# A nanobody against an Asgard ferredoxin:thioredoxin reductase

The surface this nanobody covers, on ferredoxin:thioredoxin reductase from the Asgard group, combines a helical face with neighbouring loops that mix nonpolar and charged side chains. All structures and outcomes here are computed, and none comes from experiment.

Target sequence, possibly a single domain: MKEKTAEDVSKYVKQVADKRGWILHPNDDGTLDMLVDGLKDYYNRVGYFNCPCRDSYEDMKFDRDIMCPCDYAQPDIDEFGRCYCALFLDPDFDFKVEIEMIPERRPEEKW

Starting nanobody: QVQLQESGGGLVQAGGSLRLSCAASGSIFAPPRMGWYRQAPGKEREQVAGITSAGTTNYADSVKGRFTISRDNDTVYLQMNSLKPEDTAVYYCAASRNPFATSVESMAYWGQGTQVTVSS

Here is the predicted structure of the unmutated complex.
């Protein structure tokens, strides 16, 4: 398996955001870098982009719904303006609102 | 996945200082959020201080100016100065993969705790 760099992952998430009509979290305080590093480390460990804010079963069969972009990203962005890890945001996201954790949309049986 | 081990607790007189350490292990990358929490007898566990892997810190009002959280990769420290008897508690290290986690309920990984006792 060829390892990915932070640059590779940054390009990937940008392409996802552009395709879906989302924007990426700003990096003013290093948040984007943290999320990108988490995706990179998961990919280099398990071979897929597991959500950086969720634990992995380390088996794609059980993690398909939380491979980035996860199945819950669009509904969370529609409801809260952001996905669970805040990597992806609504283009109209109000940065004056303090970012807090949002509820987990993943069904409990998959936790 | 992430295992946390605290050290540095003990007995100290009021006005004294202690430095707590917490080592994280078993993670494939440094946890985005780490923090210190405390629980006094008969009270609920509360946040004392938090720090992100990018170095952003926050503190409870009751410890601002007296306590300093810092981080060196997988190890987080709490320098506690000007200790008061009301600081007596079990201190817990905690971590989360979510950089926005701050509440007790949002932290995923916990250490076993270390006792800090401040005598008058």
């Amino acid at each position: 398996m060829k390892e990915k760099t932070a640059e590779d992952v940054s390009k990937y998430v940008k392409q996802v955001a552009d395709k879906r009509g989302w924007i990426l979290h700003p990096n003013d305080d290093g948040t984007l870098d943290m999320l990108v590093d988490g995706l990179k480390d998961y990919y280099n460990r398990v071979g897929y982009f597991n959500c950086p804010c969720r634990d992995s079963y380390e088996d794609m069969k059980f993690d398909r719904d939380i491979m980035c972009p996860c199945d819950y990203a669009q509904p969370d962005i529609d409801e809260f303006g952001r996905c669970y890890c805040a990597l992806f945001l609504d283009p109209d996201f109000d940065f004056k609102v303090e970012i807090e954790m949002i509820p987990e949309r993943r069904p409990e049986e998959k936790w | 996945q992430v295992q946390l081990q605290e050290s540095g607790g003990g007995l100290v007189q009021a006005g004294g200082s202690l430095r707590l350490s917490c080592a994280a292990s078993g993670s494939i990358f440094a946890p985005p959020r780490m923090g210190w929490y405390r629980q006094a007898p008969g009270k609920e566990r509360e946040q004392v201080a938090g720090i992100t892997s990018a170095g952003t810190t926050n503190y409870a009002d009751s410890v601002k100016g007296r306590f300093t959280i810092s981080r060196d990769n997988d190890t987080v420290y709490l320098q506690m100065n000007s200790l008061k008897p009301e600081d007596t508690a079990v201190y817990y290290c905690a971590a989360s993969r979510n950089p926005f986690a701050t509440s007790v309920e949002s932290m995923a990984y916990w250490g076993q705790g270390t006792q800090v006792t401040v005598s008058s």

Numbering runs sequentially along each chain and follows no antibody scheme. Mutations are always in the binder, and each variant is compared with the incumbent, the best design so far.

## CDR3 and CDR1 around target Met101 and Met34

S106K is predicted to be severely damaging. Binder Ser106 in CDR3 rests against target Met101, whereas the lysine variant has no reliable docked arrangement. A long, charged side chain may fit poorly beside this nonpolar residue.

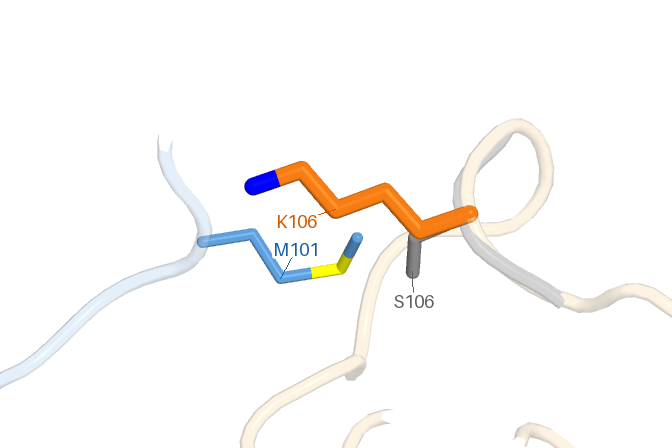
S106K beside target Met101, overlaid on the earlier design's pose, with the old side chain gray, the new one orange and target residues blue. Here and below, any dashes link polar atoms that lie close in one sampled model; a bond that most other predictions lack is treated as absent in the text.

With P32L, predicted affinity increases. Binder Pro32 in CDR1 only grazes target Met34, while leucine packs against both Met34 and Pro52, probably because it reaches further across this hydrophobic patch. Binder Thr52 loosens its contact with Met34, but the variant becomes the incumbent.

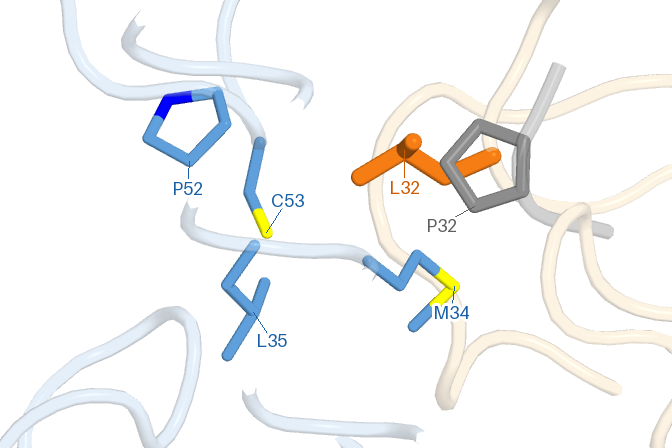
P32L with target Met34, Leu35, Pro52 and Cys53.

N98G sharply reduces predicted binding. Binder Asn98 in CDR3 lies against target Cys53 and Met101, and with glycine the complex cannot be modelled with confidence. Losing the side chain plausibly removes packing and loosens the loop.

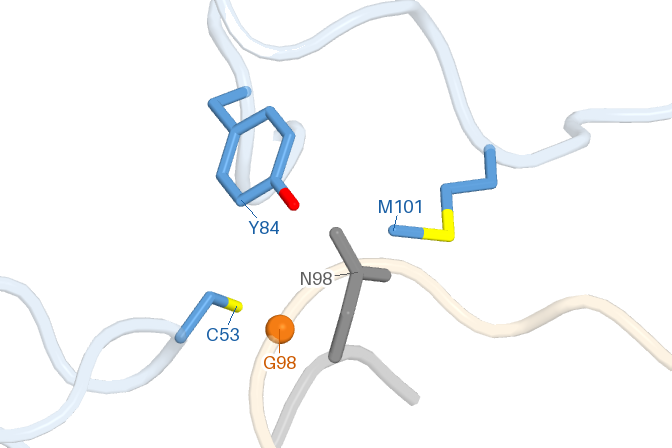
N98G overlaid on the earlier design's pose, with target Cys53, Tyr84 and Met101.

N98T is also far inferior by the score. Threonine is polar and close to asparagine in size, yet no dependable pose replaces the contacts with target Cys53 and Met101. The site seems to need asparagine's particular shape or amide group.

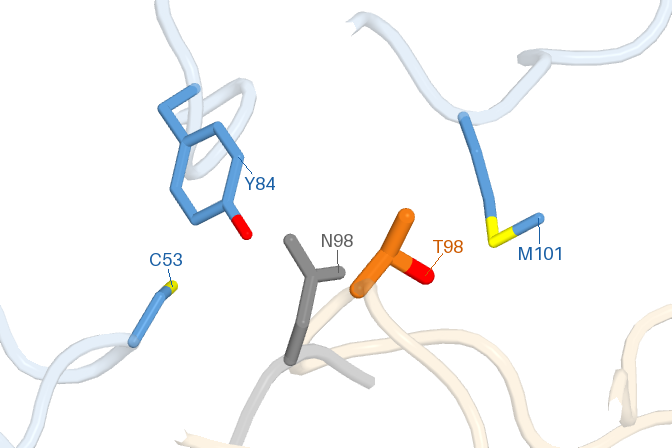
N98T with target Cys53, Tyr84 and Met101.

For A101M, predicted affinity decreases steeply. Binder Ala101 in CDR3 only brushes target Met101, and the larger side chain leaves the binding mode uncertain. There may be little room for it.

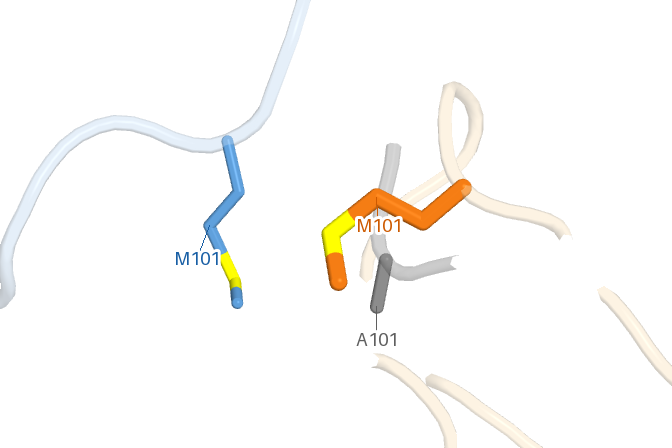
Binder mutation A101M beside the target's Met101.

## CDR2 and the target helix at Met34

T52G is predicted to be highly damaging. Binder Thr52 makes only marginal contact with target Met34, yet the glycine variant has no trustworthy pose. So faint a contact does not explain the result; threonine may instead support the shape of CDR2.

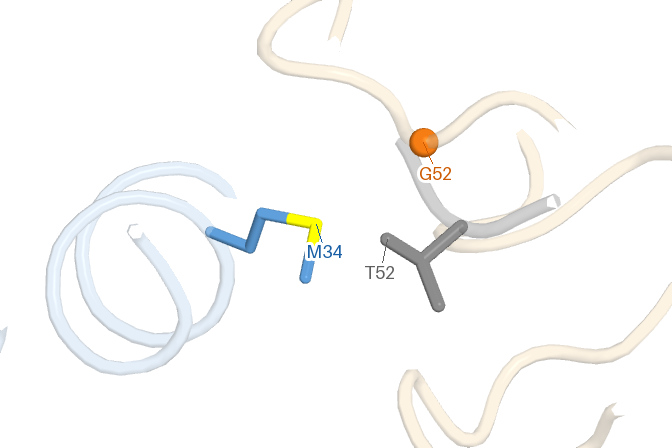
T52G near target Met34.

Predicted binding is reduced by S53D. Aspartate presses on target Met34 where binder Ser53 merely skims it, and binder Pro31 gains contact with Met34 and Pro52. However, binder Leu32 and Ala54 both lose Met34, so the change appears to trade nonpolar packing for a charge against methionine.

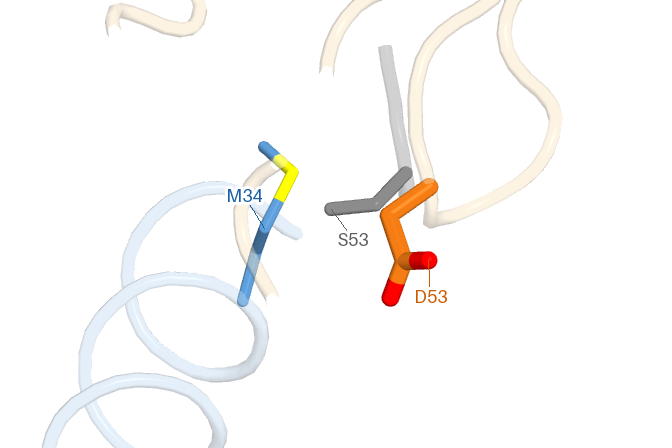
S53D next to target Met34.

## The CDR3 tip at target Ala86 and Ile99

F100M is inferior by the score. Binder Phe100 sits against target Ala86, Ile99, Glu100 and Met101, while methionine makes only glancing contact with His25, Thr31, Ala86 and Ile99. A broad, rigid ring probably fills this site better than a flexible chain.

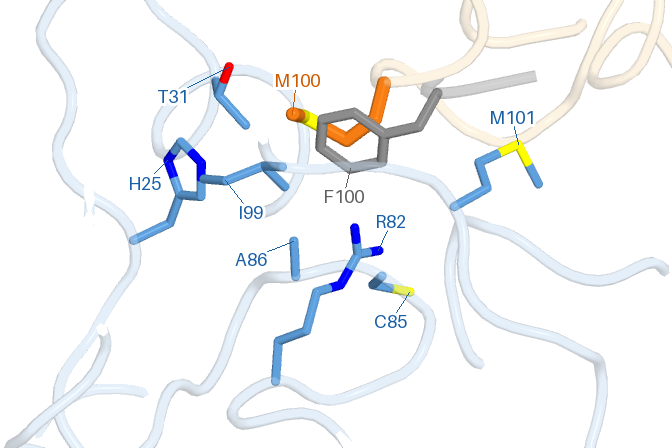
F100M among target His25, Thr31, Arg82, Cys85, Ala86, Ile99 and Met101.

## CDR1 and CDR2 along the helical face

F29G is predicted to be advantageous. Binder Phe29 in CDR1 covers target Asp41, Tyr42 and Arg45, while glycine scarcely reaches Asp41. Meanwhile binder Arg97 gains a hydrogen bond to target Tyr42. Removing the ring may let the loops settle more comfortably against this largely polar stretch. The new incumbent is P32L/F29G.

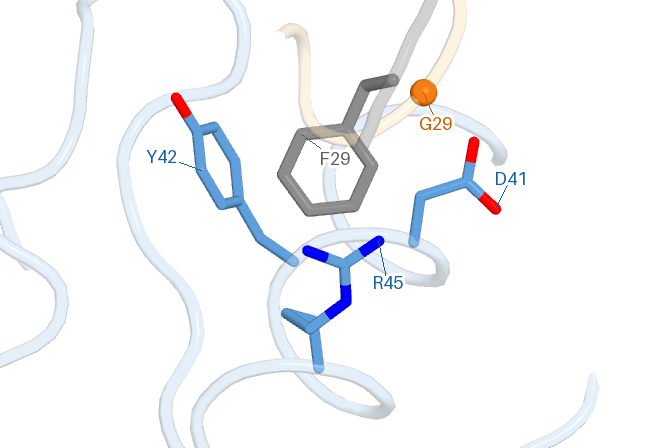
F29G facing target Asp41, Tyr42 and Arg45.

A54T brings a large decrease in predicted affinity. Binder Ala54 in CDR2 fits against target Gly30 and Met34, and threonine keeps only Met34. A methyl group can approach a glycine closely, whereas a branched side chain may hold CDR2 away.

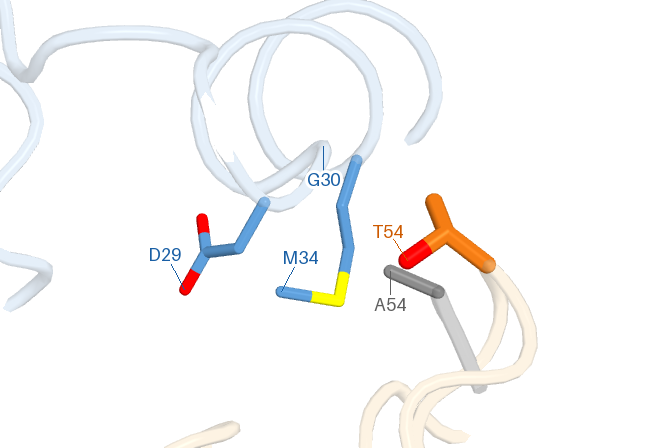
A54T with target Asp29, Gly30 and Met34.

G29H reduces predicted binding. Histidine finds no lasting target contact in place of binder Gly29's light touch on Asp41, and the hydrogen bond from binder Arg97 to target Tyr42 disappears. Both rings tried here rank below glycine, suggesting that small size or backbone freedom is what counts.

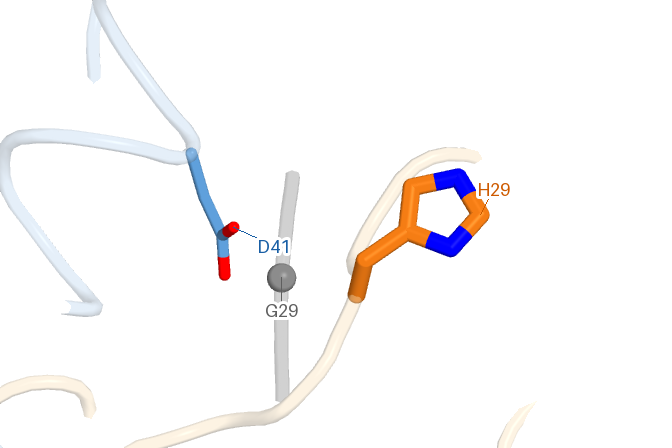
G29H near target Asp41.

## The CDR3 base at target Cys53 to Asp55

R97Y is far inferior by the score. Binder Arg97 lies along target Tyr42, Cys53, Arg54 and Asp55, with a hydrogen bond to Tyr42 and a salt bridge to Asp55. Tyrosine cannot form that salt bridge, and the variant yields no convincing pose.

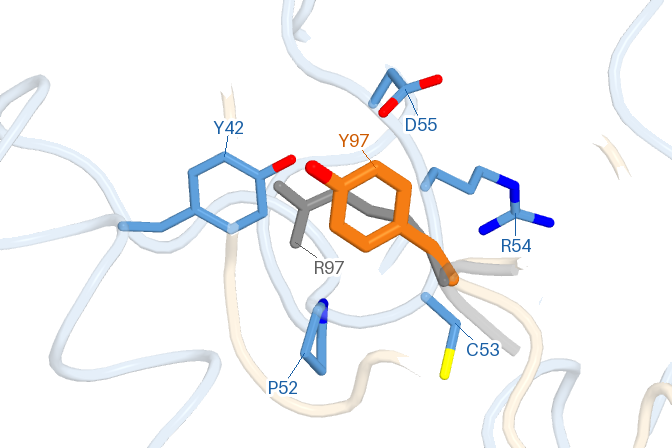
R97Y overlaid on the earlier design's pose, with target Tyr42, Pro52, Cys53, Arg54 and Asp55.

R97F improves predicted binding. Phenylalanine keeps the packing on target Cys53, Arg54 and Asp55 while giving up the salt bridge and the hydrogen bond to Tyr42. Binder Tyr109 also loses its hydrogen bond to Asp55, and binder Ala54 and Ser106 slip off target Gly30 and Met101, respectively.

The salt bridge is therefore dispensable in the model, and covering this loop with a nonpolar ring may be worth more. Tyrosine differs only by a hydroxyl, which perhaps lacks room or a partner. The incumbent becomes P32L/F29G/R97F.

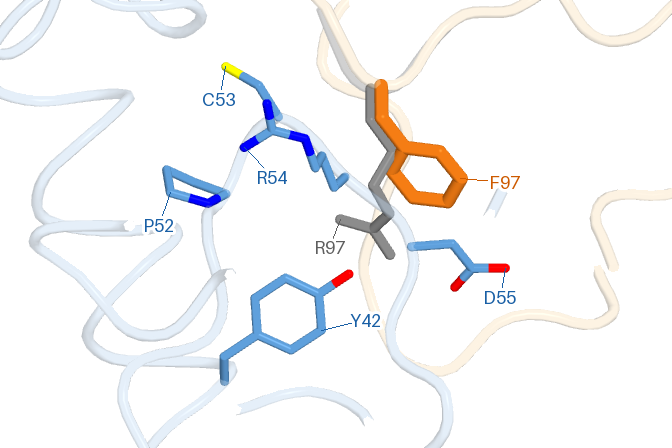
R97F with target Tyr42, Pro52, Cys53, Arg54 and Asp55.

## CDR3 around target Tyr84 and Met101

With A101G, predicted affinity decreases. Binder Ala101's faint contact with target Met101 vanishes, and CDR1 contacts shift: binder Ile28 leaves target Arg45 and Glu58, while binder Ser27 and Ala30 find new partners. Since methionine also fares poorly, alanine may be small enough to fit while still restraining the loop.

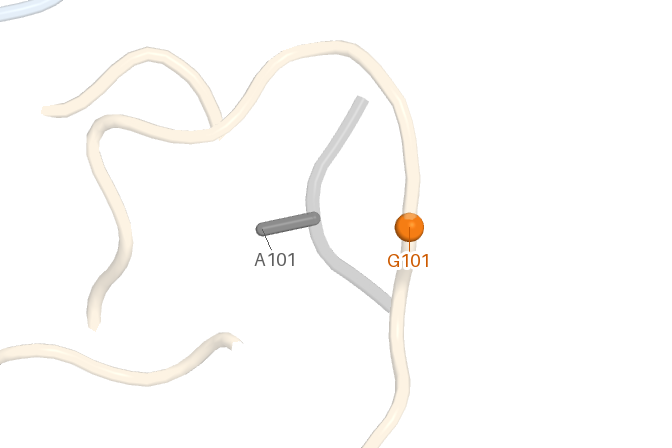
A101G with the old binder overlaid on the new pose and no target residue close enough to draw.

S103P is predicted to be strongly damaging. Neither serine nor proline at this CDR3 position holds a stable contact with the target, so the effect is probably indirect. Binder Asn98 loses its packing on target Tyr84, and binder Phe100 loses target Met101, consistent with proline distorting the loop.

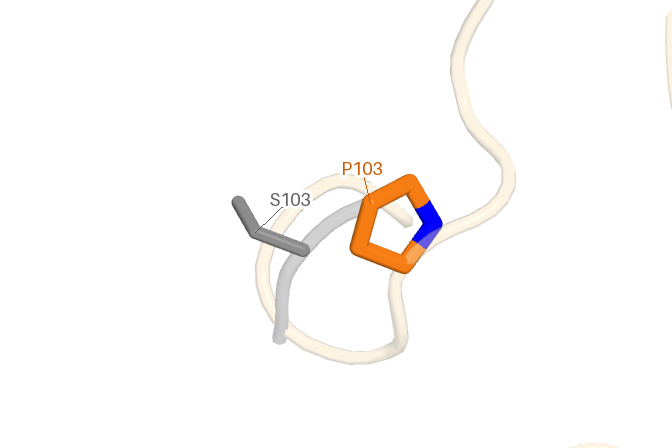
S103P, with no target residue near enough to be shown.

Predicted binding is greatly reduced by N98F. In the incumbent, binder Asn98 hydrogen-bonds to the backbone of target Tyr84 and packs against Tyr84 and Met101. Phenylalanine gives up Tyr84 and lies against target Glu100 and Met101, while binder Ser53 and Ala54 lose their packing on Met34. Together with the glycine and threonine results, this suggests a need for a compact amide.

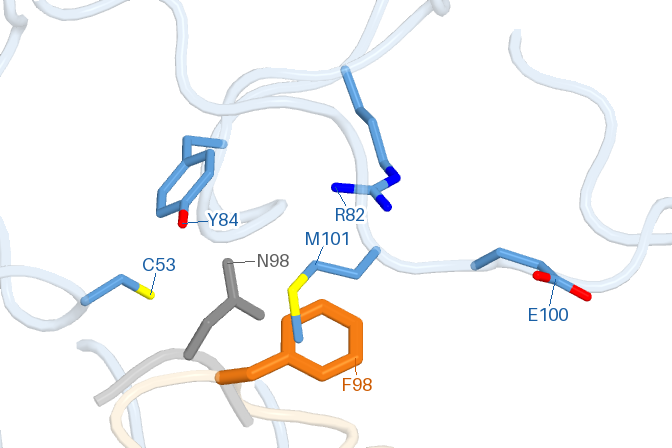
N98F with target Cys53, Arg82, Tyr84, Glu100 and Met101.

## CDR1 between target Met34 and Pro52

L32R is predicted to be very damaging. Binder Leu32 spans target Met34 and Pro52, whereas arginine abandons Met34, hydrogen-bonds to the Pro52 backbone and packs on Pro52 and Cys53. The new bond apparently cannot repay the cost of placing a charge in a hydrophobic patch.

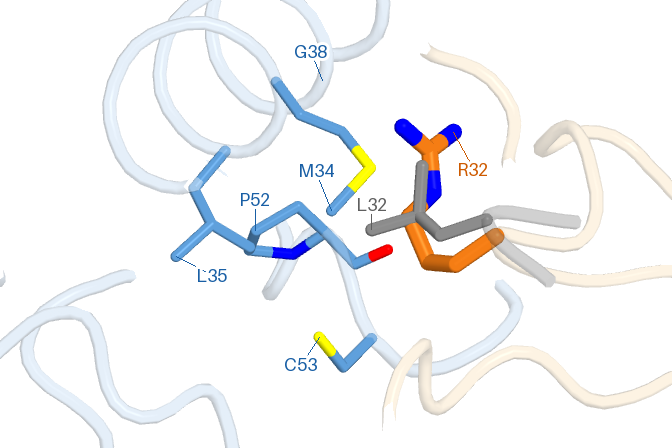
L32R among target Met34, Leu35, Gly38, Pro52 and Cys53.

## What this target wants

The best design is F29G/P32L/R97F. It is far superior to the start by the score, and its interface is predicted with confidence.

Best design: QVQLQESGGGLVQAGGSLRLSCAASGSIGAPLRMGWYRQAPGKEREQVAGITSAGTTNYADSVKGRFTISRDNDTVYLQMNSLKPEDTAVYYCAASFNPFATSVESMAYWGQGTQVTVSS

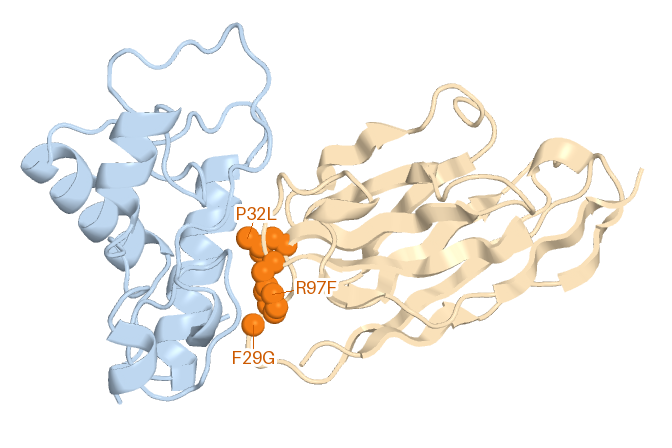
The final complex, with the target pale blue, the binder pale orange and side chains that differ from the start as orange spheres.

The predictions favor close, mostly nonpolar coverage of target Met34, Pro52 and Cys53. Binder Leu32, Ser53, Ala54 and Pro99 surround Met34, with leucine preferred at 32 and small residues at 53 and 54.

In CDR3, they favor phenylalanine at binder 97, against target Cys53 to Asp55, and again at binder 100, against target Arg82, Ala86, Ile99 and Met101. Between them, binder Asn98 supplies a hydrogen bond to the target Tyr84 backbone and outranks every replacement tried. In CDR1, glycine is preferred at binder 29, beside binder Ile28, which contacts target Arg45 and Glu58 but is not varied here.

The predictions argue against charges at binder 32, 53 and 106, rings at 29, tyrosine at 97, and extra bulk at 54 or 101. They also favor keeping binder Thr52, Ala101 and Ser103, which have little direct contact with the target but may hold the loops in shape.